# An antibody Fv on the helical face of ribosomal protein uL18

The starting design was an antibody Fv set against a largely helical face of the large ribosomal subunit protein uL18 from Mycoplasma. All structures and binding outcomes described here were computed rather than measured.

Target sequence: MTSKRELLKRRHKRILKSVKRGNEHIRLRITKTNSHVYAQALDDAQQKTIASSSSLSLKLANGNKENCILLAKDLSKRLKALNIDRLVLDRGGHKYHGRIAVIADILREEGIKI

Starting design: VH: QVQLQESGPGLVKPSETLSLTCTVSGFSPSSYAVHWVRQAPGKGLEWLGVIFGSRNTFYNTPFTSRLTISVDTSKNQFSLKLSSVTAADTAVYYCARASRFALDHWGQGTLVTVSS VL: EIVLTQSPDFQSVTPKEKVTITCRASQSVDTYLHWYQQKPDQSPKLLIKHATTLQSGIPSRFSGSGSGTDFTLTINSLEAEDAATYYCQQYLMLPYTFGQGTKLEIK

Numbering runs sequentially along each chain and follows no antibody scheme. Binder residues are marked VH or VL, and unmarked residues belong to the target.

In CDR-H2, VH F52 lay against target D105, I106 and E109, while VH S54 hydrogen-bonded to D105 and VH N56 to K65. VH F58 covered K65, E66, I69 and V102. In CDR-H3, VH R100 and VH F101 both bonded to E109 through their backbones, and the phenylalanine rested among K73, I106, E109 and E110.

On the light-chain side, VL D30 formed a salt bridge with K77. Target K73 lay against VL Y32 and bonded to the backbone of VL Y91. VL M93 met L70, and VL L94 met E66 and I69. Each new design was made from, and compared with, the best one so far, called the reference.

## CDR-L1 and CDR-H2 around target K73, K65 and D105

The VL Y32K variant, modelled in complex with the target, was seemingly a far weaker binder than the start. The CDR-L1 tyrosine had lain against K73, whereas the lysine formed a salt bridge with E110, and the backbone of VL L92 gained a bond to K73. An aromatic ring can shelter the hydrocarbon stem of a lysine, and the new polar contacts apparently did not make up for replacing that ring with another positive charge.

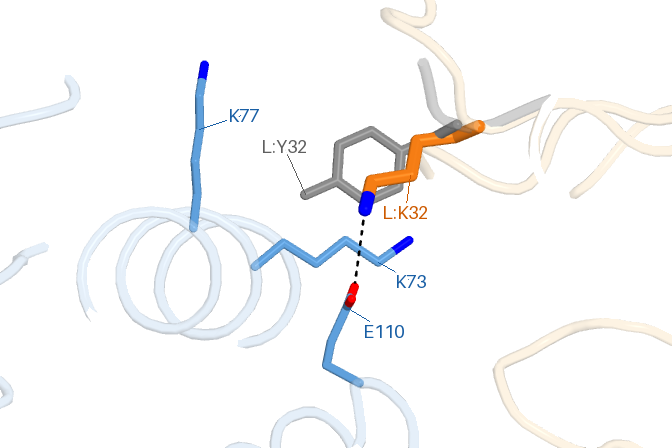
VL Y32K beside target K73, K77 and E110, with the old side chain in gray, the new one in orange and target residues in blue. Dashes in these pictures mark polar contacts in a single prediction; the discussion ignores those that don't recur across predictions.

For VH N56D in CDR-H2, predicted binding deteriorated relative to the reference. The hydrogen bond to K65 became a salt bridge and contact with V102 remained, but the new carboxylate sat close to D105. VH F52 also lost touch with E109, although VL L92 and VL Y96 gained bonds to K73. Repulsion from D105 may explain why a neutral amide suited this spot better.

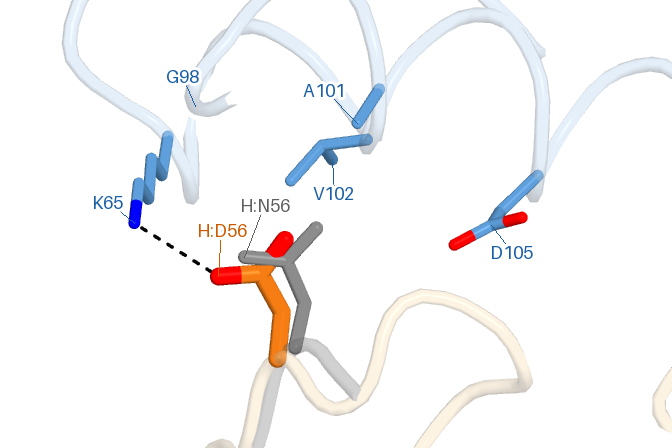
VH N56D among target K65, V102 and D105.

With VH G53P, the modelled complex seemed more tightly bound, and this design became the reference. Both glycine and proline only grazed D105, and VL Y32 lost its contact with K73, so the contacts did not explain the gain. Proline restricts the backbone and may have held CDR-H2 in a shape suited to binding.

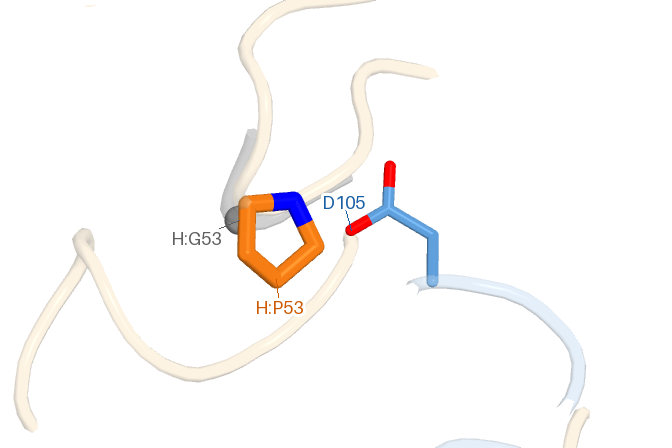
VH G53P near target D105.

## CDR-H3 and the light-chain loops around target E109, K77 and K73

Relative to the reference, VH R100H made the Fv an equivalent binder in the prediction and was not kept. The arginine had rested on E110 and G111, while histidine only skimmed these residues and E109. That packing at the end of the target helix therefore seemed to contribute little.

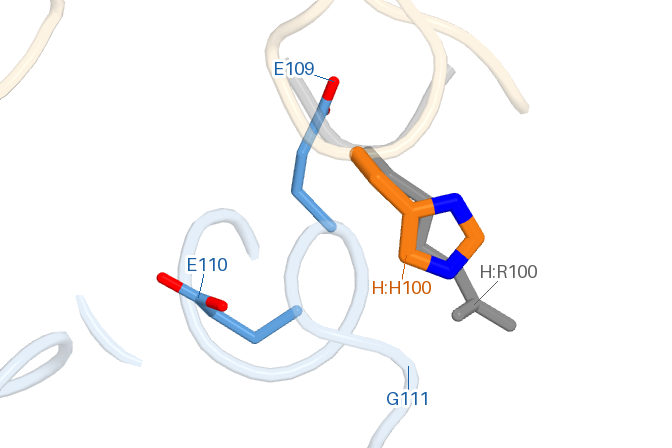
VH R100H beside target E109, E110 and G111.

Predicted affinity with VL D30L declined from that of the reference. The CDR-L1 aspartate had paired with K77, which leucine scarcely reached, and the return of VL Y32 to K73 did not compensate. The likely cost was the exchange of a salt bridge for a hydrophobic group with little to bury itself against.

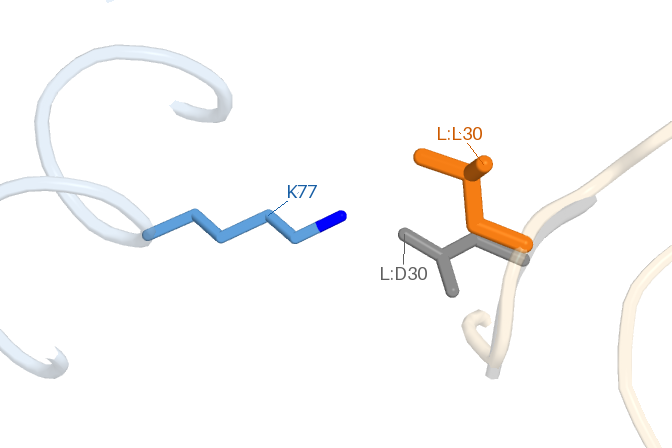
VL D30L near target K77.

After VL L92E in CDR-L3, the computed interaction was essentially undisturbed. Leucine had made only glancing contact with L70 and K73. Glutamate bonded to K73 through its backbone, which requires no acidic side chain. VL Y32 also gained contact with K73 and K77 and a hydrogen bond to E110, but these additions brought no evident benefit, and the reference stood.

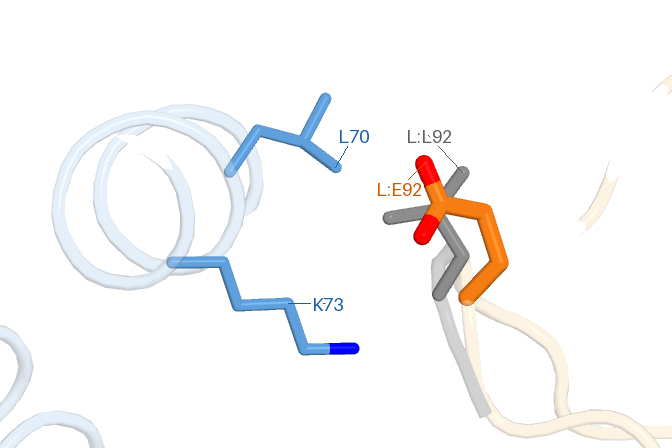
VL L92E beside target L70 and K73.

## The heavy-chain aromatics and CDR-L3

The variant combining VH N56P and VH F101Y was, as modelled, a far weaker binder. It could not be placed reliably on the target, so its contacts could not be read. Proline removed the amide that had bonded to K65 and may have distorted CDR-H2, while tyrosine added a hydroxyl to a ring already surrounded by target residues. Neither edit could be blamed alone.

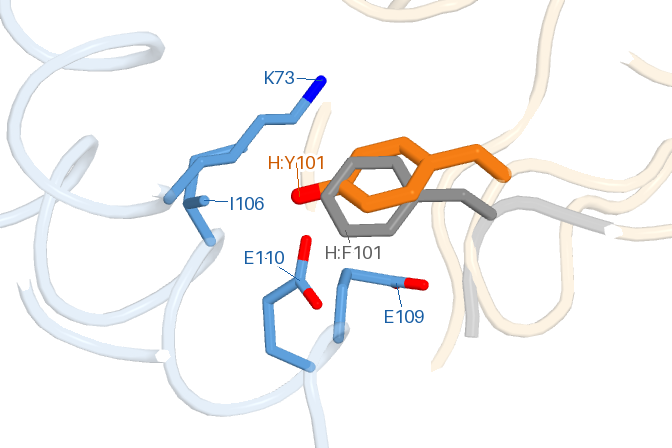
VH F101Y with target K73, I106, E109 and E110.

For VH S99D, predicted binding persisted much as in the reference, and the edit was set aside. Serine and aspartate alike were in only marginal contact with E109. This CDR-H3 side chain was probably too peripheral for the added negative charge to matter.

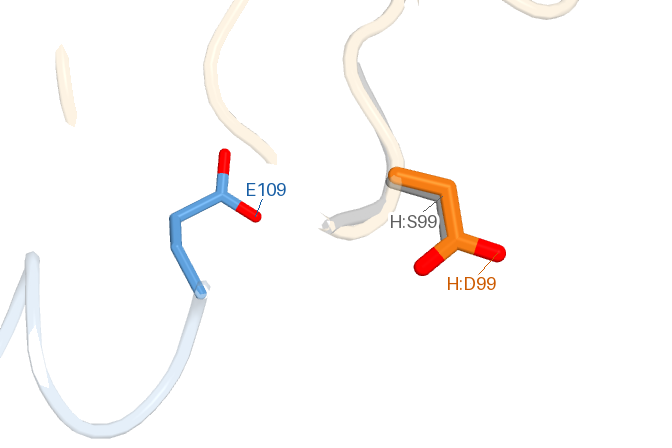
VH S99D near target E109.

With VH F52Y and VL D30S together, the modelled complex seemed about as tightly bound, and neither edit was kept. Tyrosine retained the contacts with D105 and I106 but not E109, and serine gave up the salt bridge to K77. Elsewhere, VL Y32 regained K73 and VH R100 left G111. The salt bridge thus appeared dispensable in this combination. A small polar residue may be easier to accommodate at VL 30 than leucine, or the two edits may have offset each other.

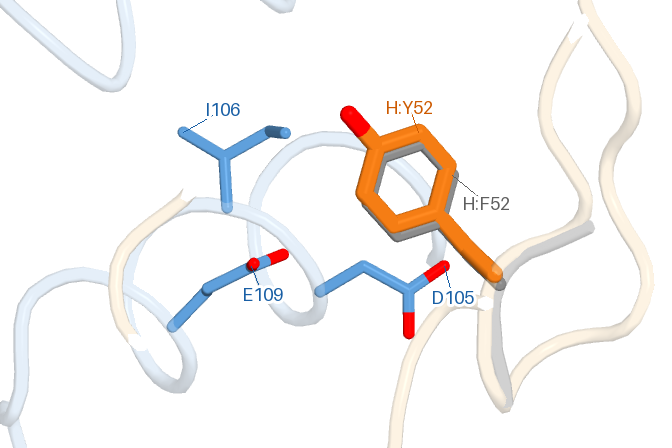
VH F52Y beside target D105, I106 and E109.

Relative to the reference, VL L92Q gave a binder of equivalent predicted strength and was not adopted. Like glutamate, glutamine replaced the glancing contacts of leucine with a backbone bond to K73. VL Y32 settled against K73 and E110 and hydrogen-bonded to the latter. The similar results for acid and amide suggested that charge mattered little here.

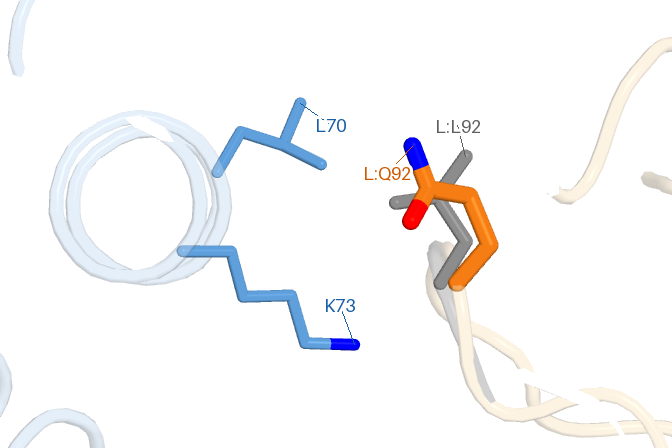
VL L92Q beside target L70 and K73.

Computed affinity with VH P53H and VH F101Y fell below that of the reference. Histidine only brushed D105 and E109. Tyrosine kept the backbone bond to E109 and added a hydrogen bond to E110, but no longer rested on I106. VL Y32 gained contacts with K73 and E110, while VL D30 lost its salt bridge and VL L94 lost E66. Giving up the rigid proline or the hydrophobic contact with I106 could each have contributed, and this pair did not separate them.

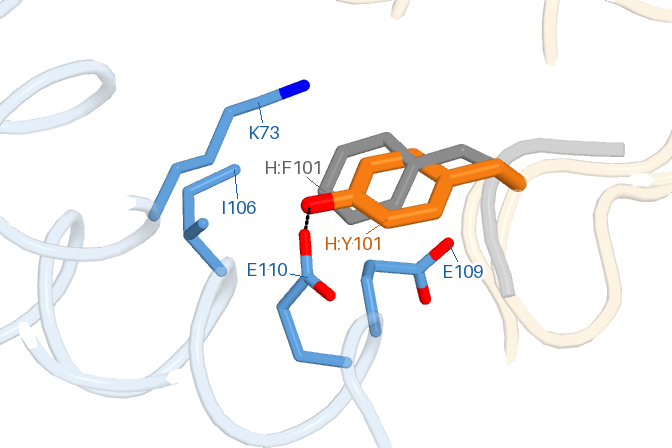
VH F101Y among target K73, I106, E109 and E110.

Owing to VL Y91A, the predicted interaction was reinforced, and the edit joined VH G53P in a new reference. This CDR-L3 position held K73 through its backbone, so the bond survived removal of the ring. VL Y32 now lay against K73 and E110 and bonded to E110, while VH R100 left G111. Similar VL Y32 contacts had appeared in designs that were no better, so they could not alone explain the gain. The smaller side chain may have relieved crowding among the loops.

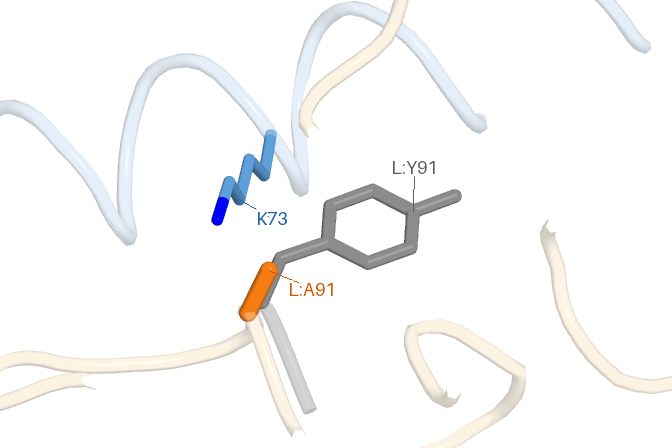
VL Y91A near target K73.

The VH S99Q variant, modelled on the target, was seemingly no different as a binder and was not retained. Despite its greater reach, glutamine engaged E109 no more than serine had, again suggesting a position at the margin of the interface.

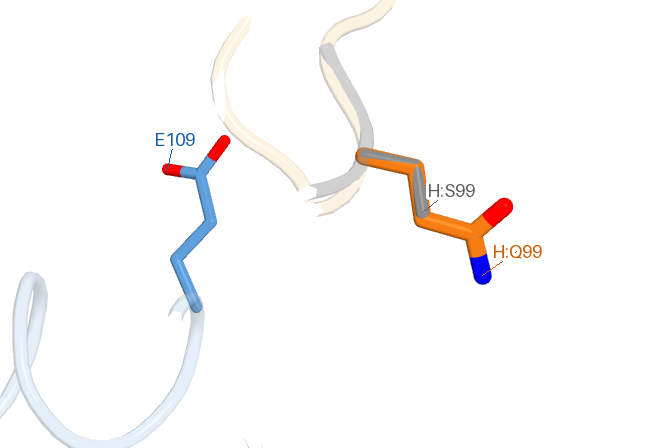
VH S99Q near target E109.

## The patches at target V102, L70 and I69, and the rim at E109

For VH F52L combined with VL L92F, predicted binding improved, and both edits entered the reference. VH F52 had by then been resting on D105 and I106. Leucine rested on V102 and D105 instead, and the neighbouring VH P53 closed onto D105. In the previous reference, VL L92 already touched L70 and bonded to K73 through its backbone, and phenylalanine kept both contacts. A smaller residue may have let CDR-H2 sit closer, and a larger one may have covered L70 better, but neither edit was tested alone.

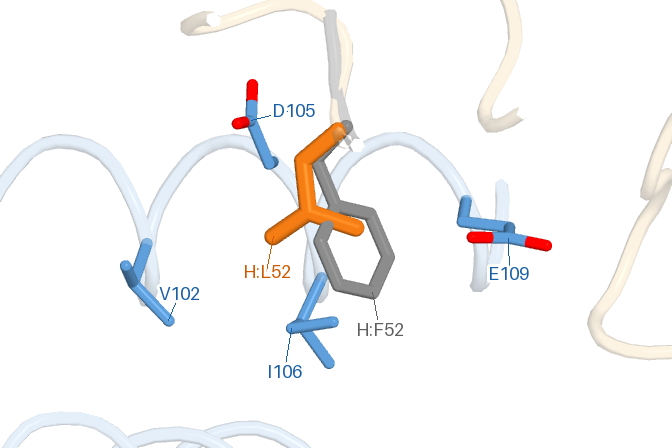
VH F52L among target V102, D105, I106 and E109.

With VH S99H, the complex was predicted to be about as tightly bound, and the reference stood. Histidine, like serine, hardly met E109. VH R100 no longer sat near the like charge of K80, but this relief brought no discernible advantage.

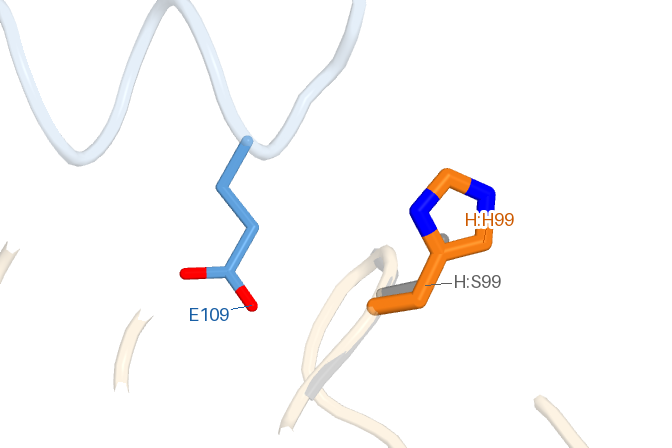
VH S99H near target E109.

Relative to the reference, VL A91W with VL L94T made the Fv a poorer binder in the prediction. Tryptophan preserved the backbone bond to K73, but threonine largely withdrew from E66 and I69, which leucine had covered. VH N56 gained a bond to the backbone of G98, and VH R100 rearranged its bond to E109 while leaving E110 and K80. Renewed bulk at VL 91 and lost hydrophobic packing at VL 94 were both plausible causes.

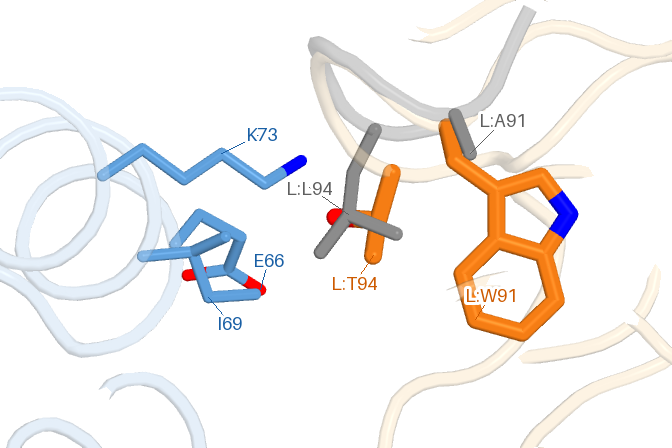
VL A91W and VL L94T with target E66, I69 and K73.

Expected affinity with VH R100H, now tried in the newer reference, showed no real departure, and arginine stayed. Histidine kept the hydrogen bond to the backbone of E109, lost the packing on E110 and avoided the like charge of K80. These effects may have cancelled, or each may have been small.

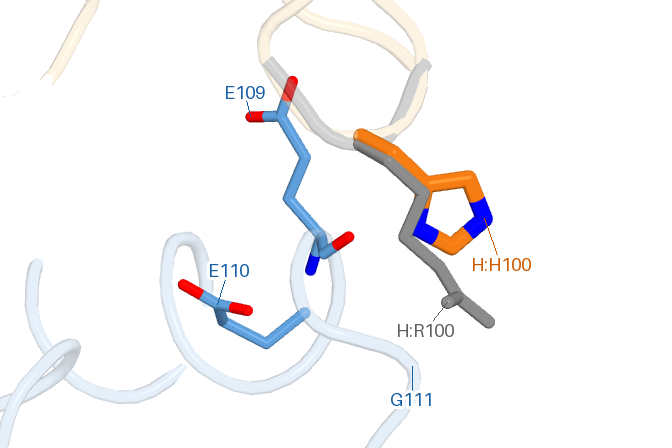
VH R100H with target E109, E110 and G111.

## The interface as a whole

The best design carried VH F52L, VH G53P, VL Y91A and VL L92F. It was predicted to bind far better than the start, and its interface was modelled with confidence.

Final design: VH: QVQLQESGPGLVKPSETLSLTCTVSGFSPSSYAVHWVRQAPGKGLEWLGVILPSRNTFYNTPFTSRLTISVDTSKNQFSLKLSSVTAADTAVYYCARASRFALDHWGQGTLVTVSS VL: EIVLTQSPDFQSVTPKEKVTITCRASQSVDTYLHWYQQKPDQSPKLLIKHATTLQSGIPSRFSGSGSGTDFTLTINSLEAEDAATYYCQQAFMLPYTFGQGTKLEIK

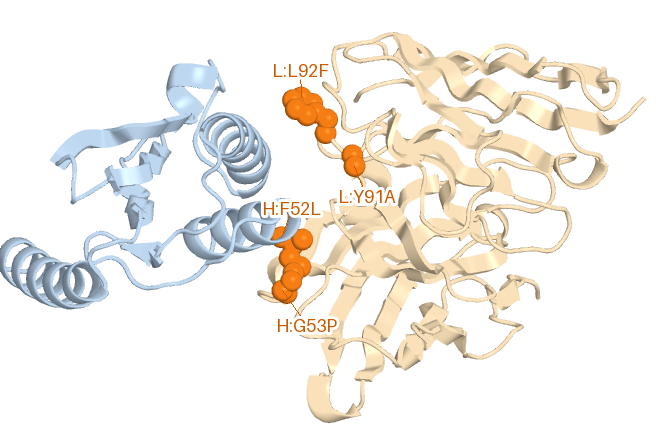
The whole final complex, with the target in pale blue, the binder in pale orange and the side chains that differ from the start as orange spheres.

The predictions favored a binder that covered the hydrophobic residues I69, L70, V102 and I106 and met the surrounding charges mostly with neutral side chains and backbone groups. On the heavy chain, this meant phenylalanine at VH 101, a neutral amide at VH 56 and proline at VH 53. VH S54 and VH F58 kept their contacts but were never varied, and the same was true of VL M93. On the light chain, it meant tyrosine at VL 32 beside K73 and E110, a small residue at VL 91, and aspartate or perhaps another small polar residue at VL 30. Leucine at VH 52 and phenylalanine at VL 92 were favored as a pair, while VH 99 and VH 100 tolerated every edit tried.

The predictions disfavored lysine at VL 32, an acid at VH 56 near D105, and leucine at VL 30. On the weaker evidence of paired edits, they also argued against proline at VH 56, histidine at VH 53, tyrosine at VH 101, tryptophan at VL 91, and a shorter, more polar side chain in place of VL L94.